# Reshaping a minibinder for a Bacteroidales helicase-associated domain-containing protein

The target is a helicase-associated domain-containing protein from Bacteroidales, or possibly one domain of it.

Target sequence: MENMTKREANWQESYKELLAYVEEHGQLPNKKKSDKRGLLNWWKYNKKLMKAGKLDDEHMQLLIELSDKRRVHLLFADESGDDE

Starting binder sequence: PKNFSKKEKLQLIKEVWFIFLGSGKKASKKDVLDARRHLRRRGASERLIDDLVLRAARFHYMMNAQ

The two are predicted to dock like this:
Amino acid sequence: MENMTKREANWQESYKELLAYVEEHGQLPNKKKSDKRGLLNWWKYNKKLMKAGKLDDEHMQLLIELSDKRRVHLLFADESGDDE
Amino acid sequence: PKNFSKKEKLQLIKEVWFIFLGSGKKASKKDVLDARRHLRRRGASERLIDDLVLRAARFHYMMNAQ
């Protein structure tokens, strides 16, 4: 049952685009990729809303689920800032 | 230990994530201990605490990676 506004449809399109990128490349777009700048800006905007506590719970759930699809080893290898 | 709904688990992850964000960019040992203590006060089992802390840490890492 899609009771989607145009704004919500645009959000879902951007999310699906980001998800497809992550599924293909295993990572978020590099900030040096100019053709993905819009997607990266979209991601940064949602991050800002999350830090302010203003992001919709459904959207936050989808972004958490996106992070669940990532490789776990980066969590333990890079958190202290030490490579070894 | 309490049985938490999906909505309640989402709220708990959000609370843990804010602990990780409030004072630093990385989840420190102190922040992890604070988050675990918080979740214990909320009635979460140690197994659930492990899961929620891991998921919040993974999300926090993604928010700050690259």

All structures and binding outcomes here come from computed models of the complex, not from measurements.

## Round 1: K14L

Binder K14, in helix 1, forms a salt bridge with target D57 and rests against M60. With leucine there, the design ranks about the same, and the swap is dropped. L14 keeps only the M60 contact, suggesting that this salt bridge is dispensable.

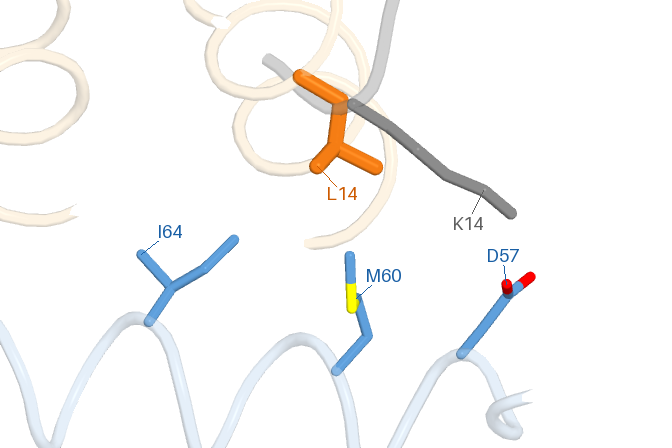
K14L, with the old side chain gray, the new one orange and target D57, M60 and I64 blue. Only one of the repeated predictions is pictured each time, with dashes for its possible hydrogen bonds; a bond that most other predictions lack is treated as absent in the text.

## Round 2: L54F

Binder L54, in helix 3, just grazes target L75. Phenylalanine leaves the ranking essentially unchanged, so leucine stays. The ring only brushes target V72 and F76, probably too lightly to matter.

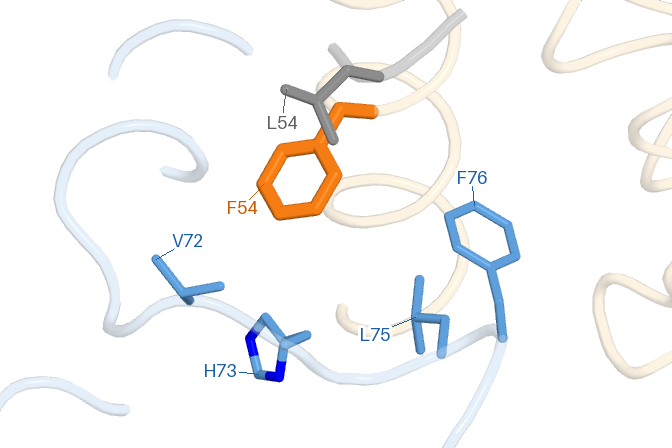
L54F beside target V72, H73, L75 and F76.

## Round 3: Y61K

Binder Y61, in helix 3, lies against target L75. Swapping it for lysine improves the modelled interface, making this the best design so far. K61 still touches L75 and adds a hydrogen bond to the backbone of target H73. Its flexible chain may preserve nonpolar contact while bringing an amine to a carbonyl. Nearby, binder R58 trades its salt bridge with target D68 for a hydrogen bond to the R70 backbone.

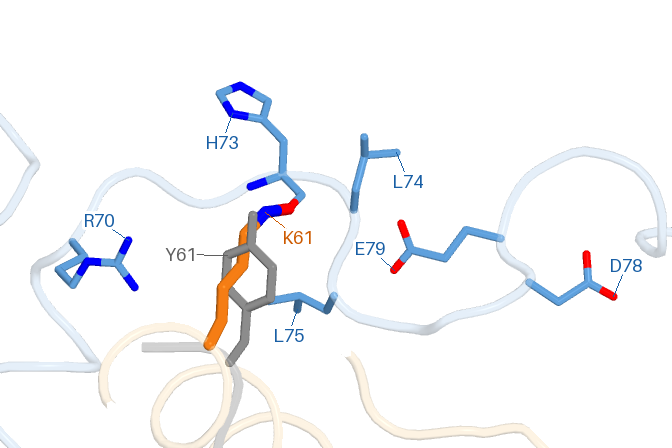
Y61K with target R70, H73, L74 and L75.

## Round 4: R55N

Asparagine replaces binder R55, a helix 3 residue salt-bridged to target D68. The predicted loss is large, and arginine stays. The binder settles differently, with N55 against target R71, V72 and L75. A short, neutral amide cannot reproduce the charge pair, which may hold the helix in register.

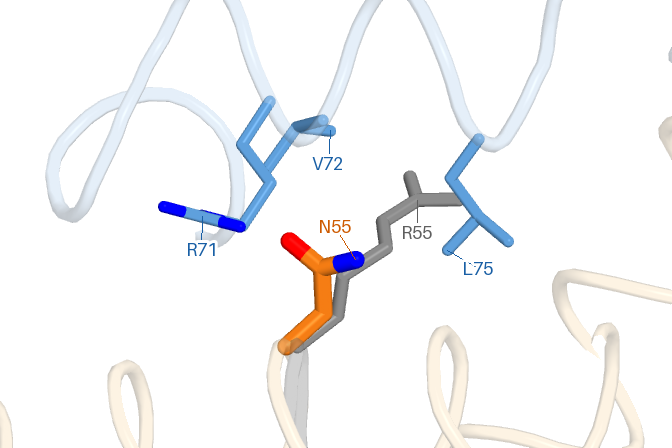
R55N near target R71, V72 and L75, with the old binder laid onto the new pose.

## Round 5: I13Y, K29T and R58H

Binder I13 (helix 1) touches target I64, and binder K29 (helix 2) touches target D78. Binder R58 (helix 3) hydrogen-bonds to the target's R70 backbone and lies along V72 and L75. The triple swap ranks worse and is discarded. Y13 still meets I64, T29 has no lasting contact, and H58 moves to target S67 and R71 without the hydrogen bond. Histidine's shorter reach may contribute, but no swap is isolated.

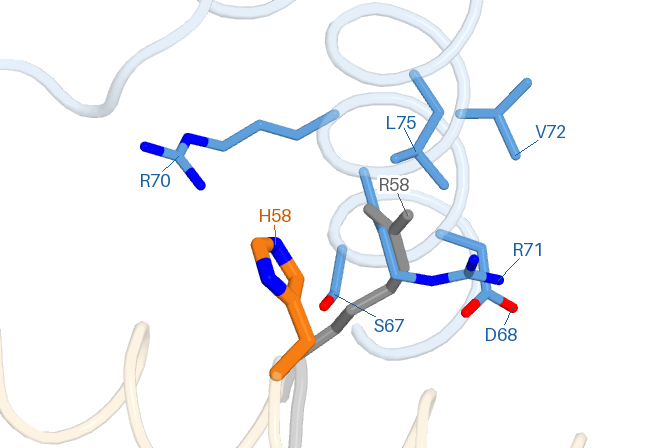
R58H among target S67, R70, R71, V72 and L75.

## Round 6: F59I

Binder F59, in helix 3, covers target M50, M60, L63, I64 and S67. Isoleucine is disfavored by the calculation and is not kept. Its side chain reaches only I64, while its backbone hydrogen-bonds to S67. A shape that branches close to the backbone may fit this largely nonpolar patch poorly.

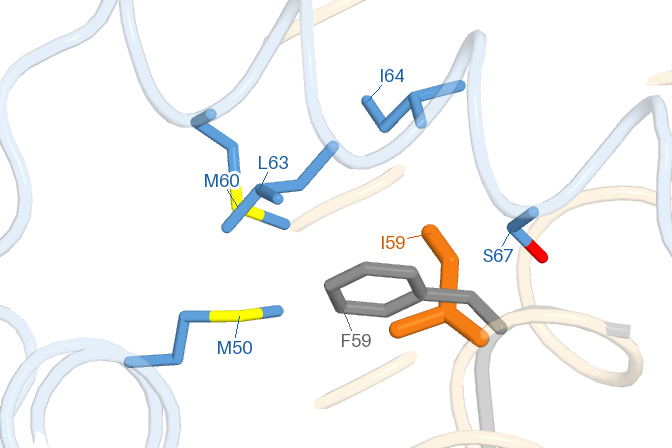
F59I facing target M50, M60, L63, I64 and S67.

## Round 7: I13V, W17D and A27W

In binder helix 1, I13 contacts target I64, and W17 contacts target M50, K51 and M60. Binder loop residue A27 touches target F76 and shares a backbone hydrogen bond with A77. Together the swaps rank far worse and are dropped. The model cannot place this binder reliably, so there are no new contacts to read. A carboxylate facing two methionines is a plausible cause, though the other swaps may share the blame.

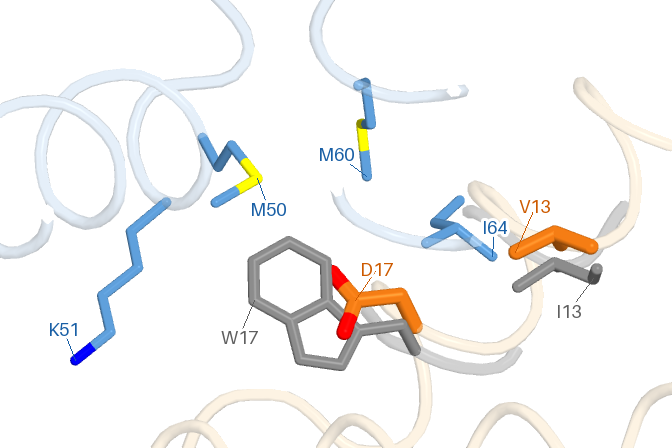
W17D and I13V laid onto the earlier pose, near target M50, K51, M60 and I64.

## Round 8: K7R

Binder K7, in helix 1, has no consistent partner on the target. Arginine brings neither a predicted gain nor a loss, and lysine remains. R7 only skims target Q61, as might be expected at the rim of the interface.

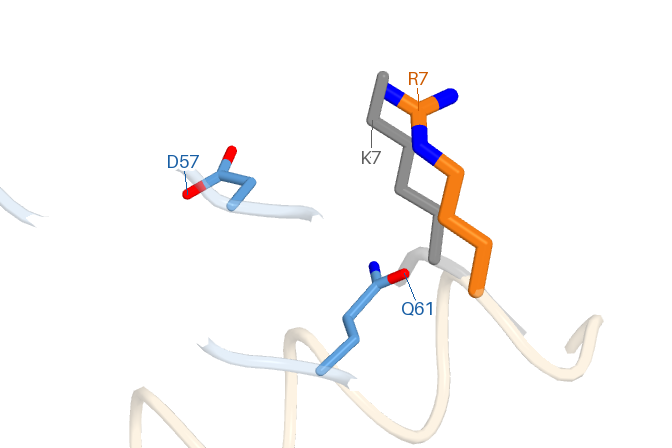
K7R near target D57 and Q61.

## Round 9: R58K

Binder R58 hydrogen-bonds to the target's R70 backbone and touches V72 and L75. Lysine ranks level with the best design so far, which stands. K58 retains those contacts and adds hydrogen bonds with target S67 and the D68 backbone. Either long, positive side chain seems able to serve here.

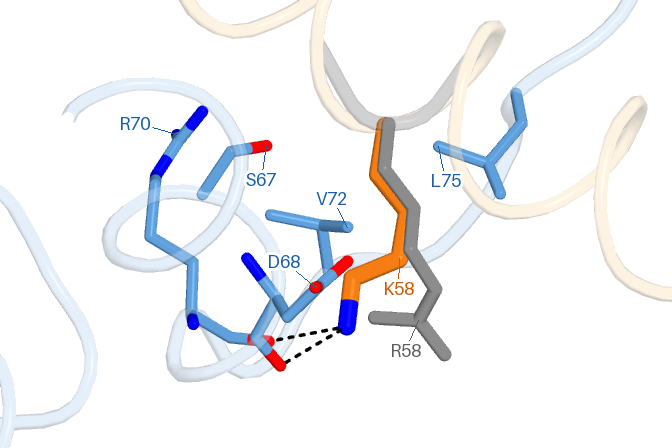
R58K with target S67, D68, R70, V72 and L75.

## Round 10: M62A

Binder M62, in helix 3, nestles among target L28, W43, L66, S67 and R70. When it is trimmed to alanine, the modelled interface deteriorates sharply, so methionine stays. A62 touches only W43 and R70, with a backbone hydrogen bond to W43. A methyl group probably leaves much of the pocket empty.

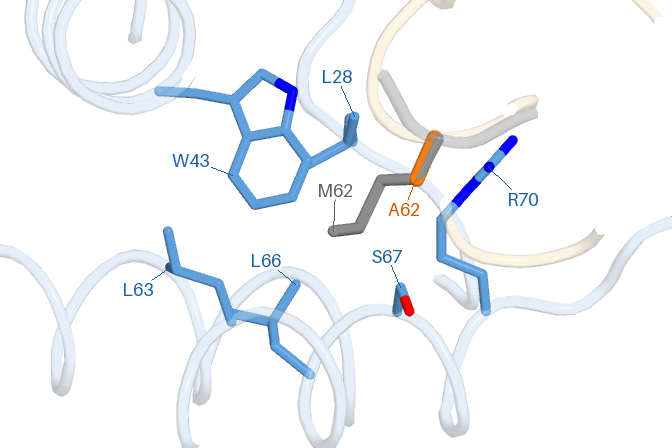
M62A among target L28, W43, L66, S67 and R70.

## Round 11: W17E

Binder W17, which lies across target M50, K51 and M60, now changes alone. Glutamate is predicted to weaken binding greatly and is rejected. No dependable binding arrangement emerges. Although target K51 offers a positive charge, the methionines apparently need a nonpolar partner.

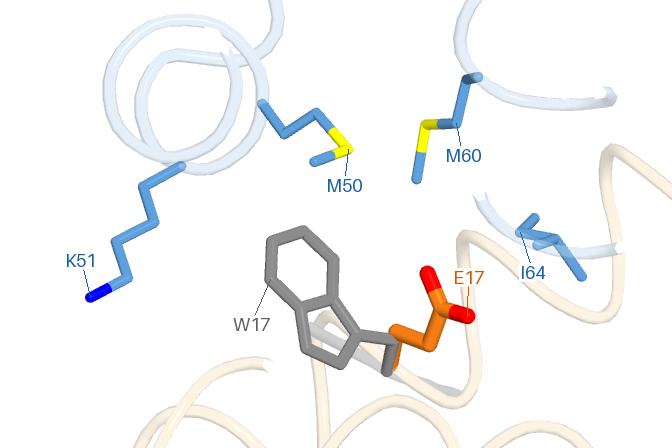
W17E laid onto the earlier pose, beside target M50, K51, M60 and I64.

## Round 12: K14Y, V53R and M62Q

Binder K14 touches target M60, binder V53 (helix 3) touches target F76, and binder M62 fills the pocket by target L28 and W43. This combination brings a large predicted loss and is set aside. The binder's placement becomes uncertain. Burying glutamine's polar amide could be costly, but so could putting arginine against F76, and the effects cannot be separated.

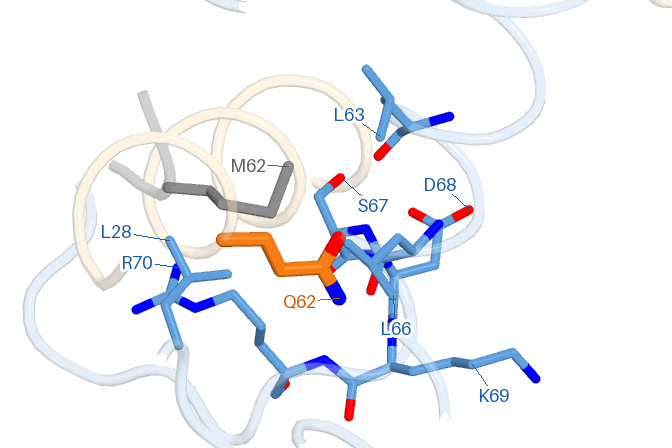
M62Q laid onto the earlier pose, with target L28, L66, S67 and R70.

## Round 13: I19L, L21M and F59L

Binder I19 and L21, in helix 1, make no persistent target contact, while F59 covers target M50, M60, L63, I64 and S67. The calculation favors this trio, and all three swaps enter the best design so far. L19 remains unengaged, M21 brushes target K51, and L59 shows only a backbone hydrogen bond to S67. Binder L10 also moves from target I64 to D57 and M60. These contacts do not clearly explain the gain, and no single swap can be credited.

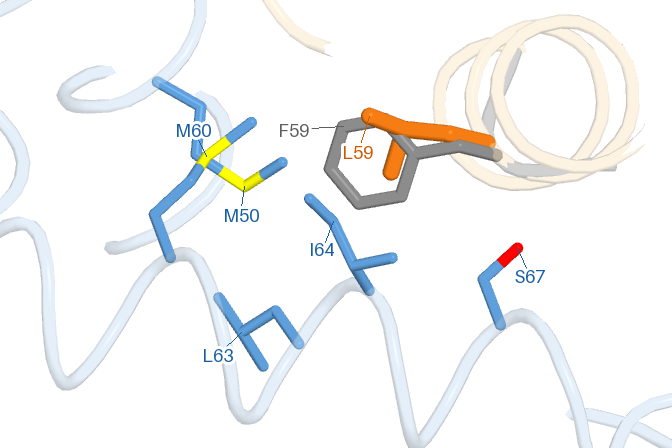
F59L facing target M50, M60, L63, I64 and S67.

## Round 14: M63G

Binder M63, in helix 3, sits against target W43, K47, M50 and K51. Glycine ranks far worse, so methionine is retained. G63 makes only a backbone hydrogen bond to K47. The missing side chain is the likely cause, and glycine may also loosen the helix.

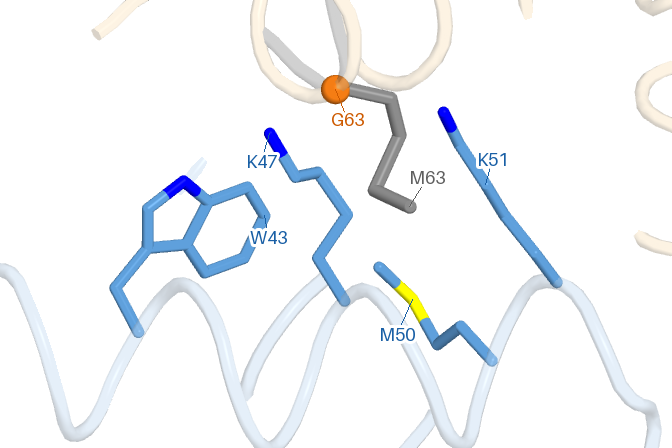
M63G beside target W43, K47, M50 and K51.

## Round 15: K6H, K61I and M62I

Binder K6 (helix 1) touches target Q61. Binder K61 hydrogen-bonds to the target backbone at H73 and L74 and touches L75, while binder M62 occupies its pocket. With all three swapped, the modelled interface deteriorates greatly, and none is kept. H6 still meets Q61. Binder I61 keeps L75 but loses the hydrogen bonds, and I62 loses target L66. Either loss could matter.

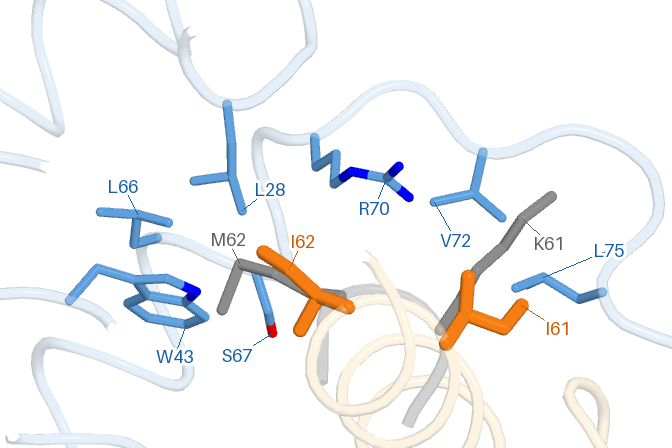
M62I and K61I with target L28, W43, L66, R70 and L75.

## Round 16: L59S

Binder L59, whose backbone hydrogen-bonds to target S67, becomes serine. A large predicted loss follows, and leucine stays. The variant has no reliable placement on the target. Serine could make the same backbone bond, so leucine's nonpolar bulk probably matters, for the interface or for the binder's own fold.

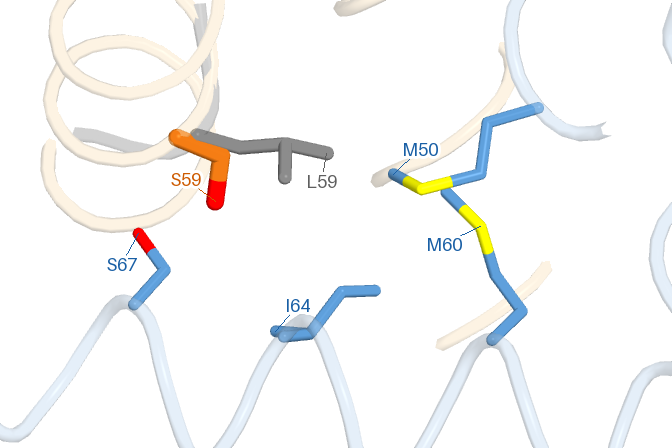
L59S laid onto the earlier pose, near target M50, M60, I64 and S67.

## Round 17: R55M

Methionine replaces binder R55, the salt-bridge partner of target D68. The calculation strongly disfavors the swap, and it is dropped. As with asparagine, the binder repositions and residue 55 meets target R71, V72 and L75. Short and long neutral side chains behave alike, which points to the charge as the important feature.

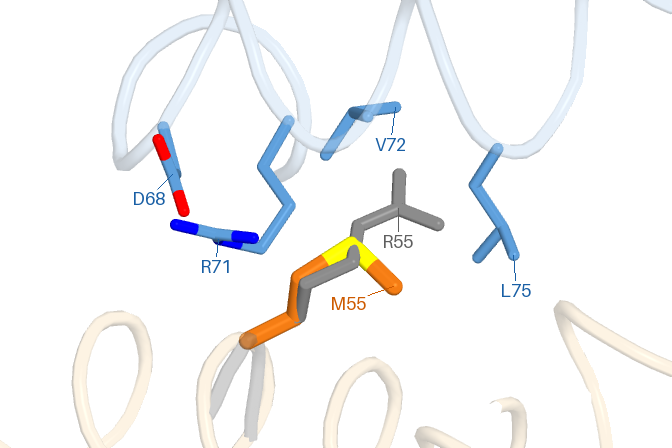
R55M near target D68, R71, V72 and L75, with the old binder laid onto the new pose.

## Round 18: W17F

Phenylalanine replaces binder W17, which spans target M50, K51 and M60. The design ranks better, and the swap is kept. F17 contacts only M60, while binder K61 gains target V72 and binder K26 loses target L74, F76 and A77. The contacts offer no clear reason for the gain. Unlike the acidic replacements, the smaller ring keeps the site nonpolar, and it may fit more easily than tryptophan.

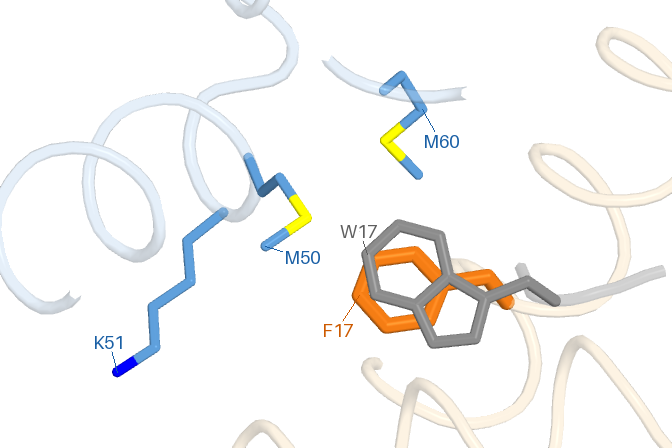
W17F beside target M50, K51 and M60.

## The best design overall

The round 18 design carries W17F, I19L, L21M, F59L and Y61K. It ranks far better than the start, and its interface is predicted with confidence.

Final sequence: PKNFSKKEKLQLIKEVFFLFMGSGKKASKKDVLDARRHLRRRGASERLIDDLVLRAARLHKMMNAQ

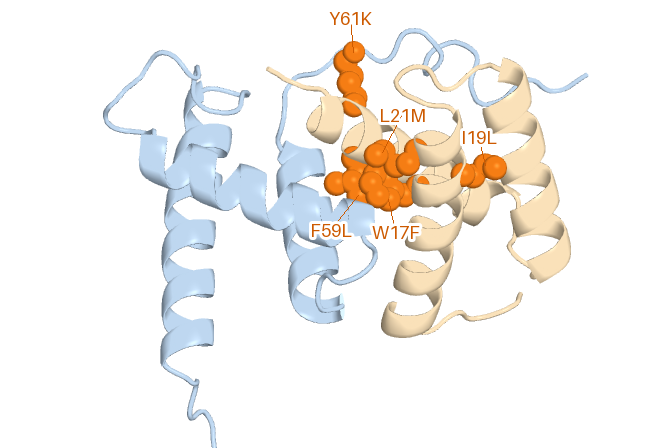
The final complex, with the target pale blue, the binder pale orange and side chains that differ from the start as orange spheres.

## What this target wants from a binder

The predictions favor a nonpolar face built from binder helices 1 and 3. Methionine suits both position 62, in the pocket by target L28, W43 and L66, and position 63, against target W43, K47, M50 and K51. Position 17 does best with an aromatic ring against target M60, with phenylalanine ahead of tryptophan. Position 59 favors a bulky nonpolar residue such as phenylalanine or leucine, which in the final model touches target M50, I64 and S67.

Beside that face, the calculation favors arginine at binder position 55, paired with target D68. Arginine and lysine serve about equally at 58, and lysine is preferred to tyrosine at 61. Binder positions 7, 14 and 54 tolerate the single swaps tried, without a predicted gain.

The predictions argue against neutralizing binder position 55, cutting back 62 or 63, placing an acid at 17, or using serine or isoleucine at 59.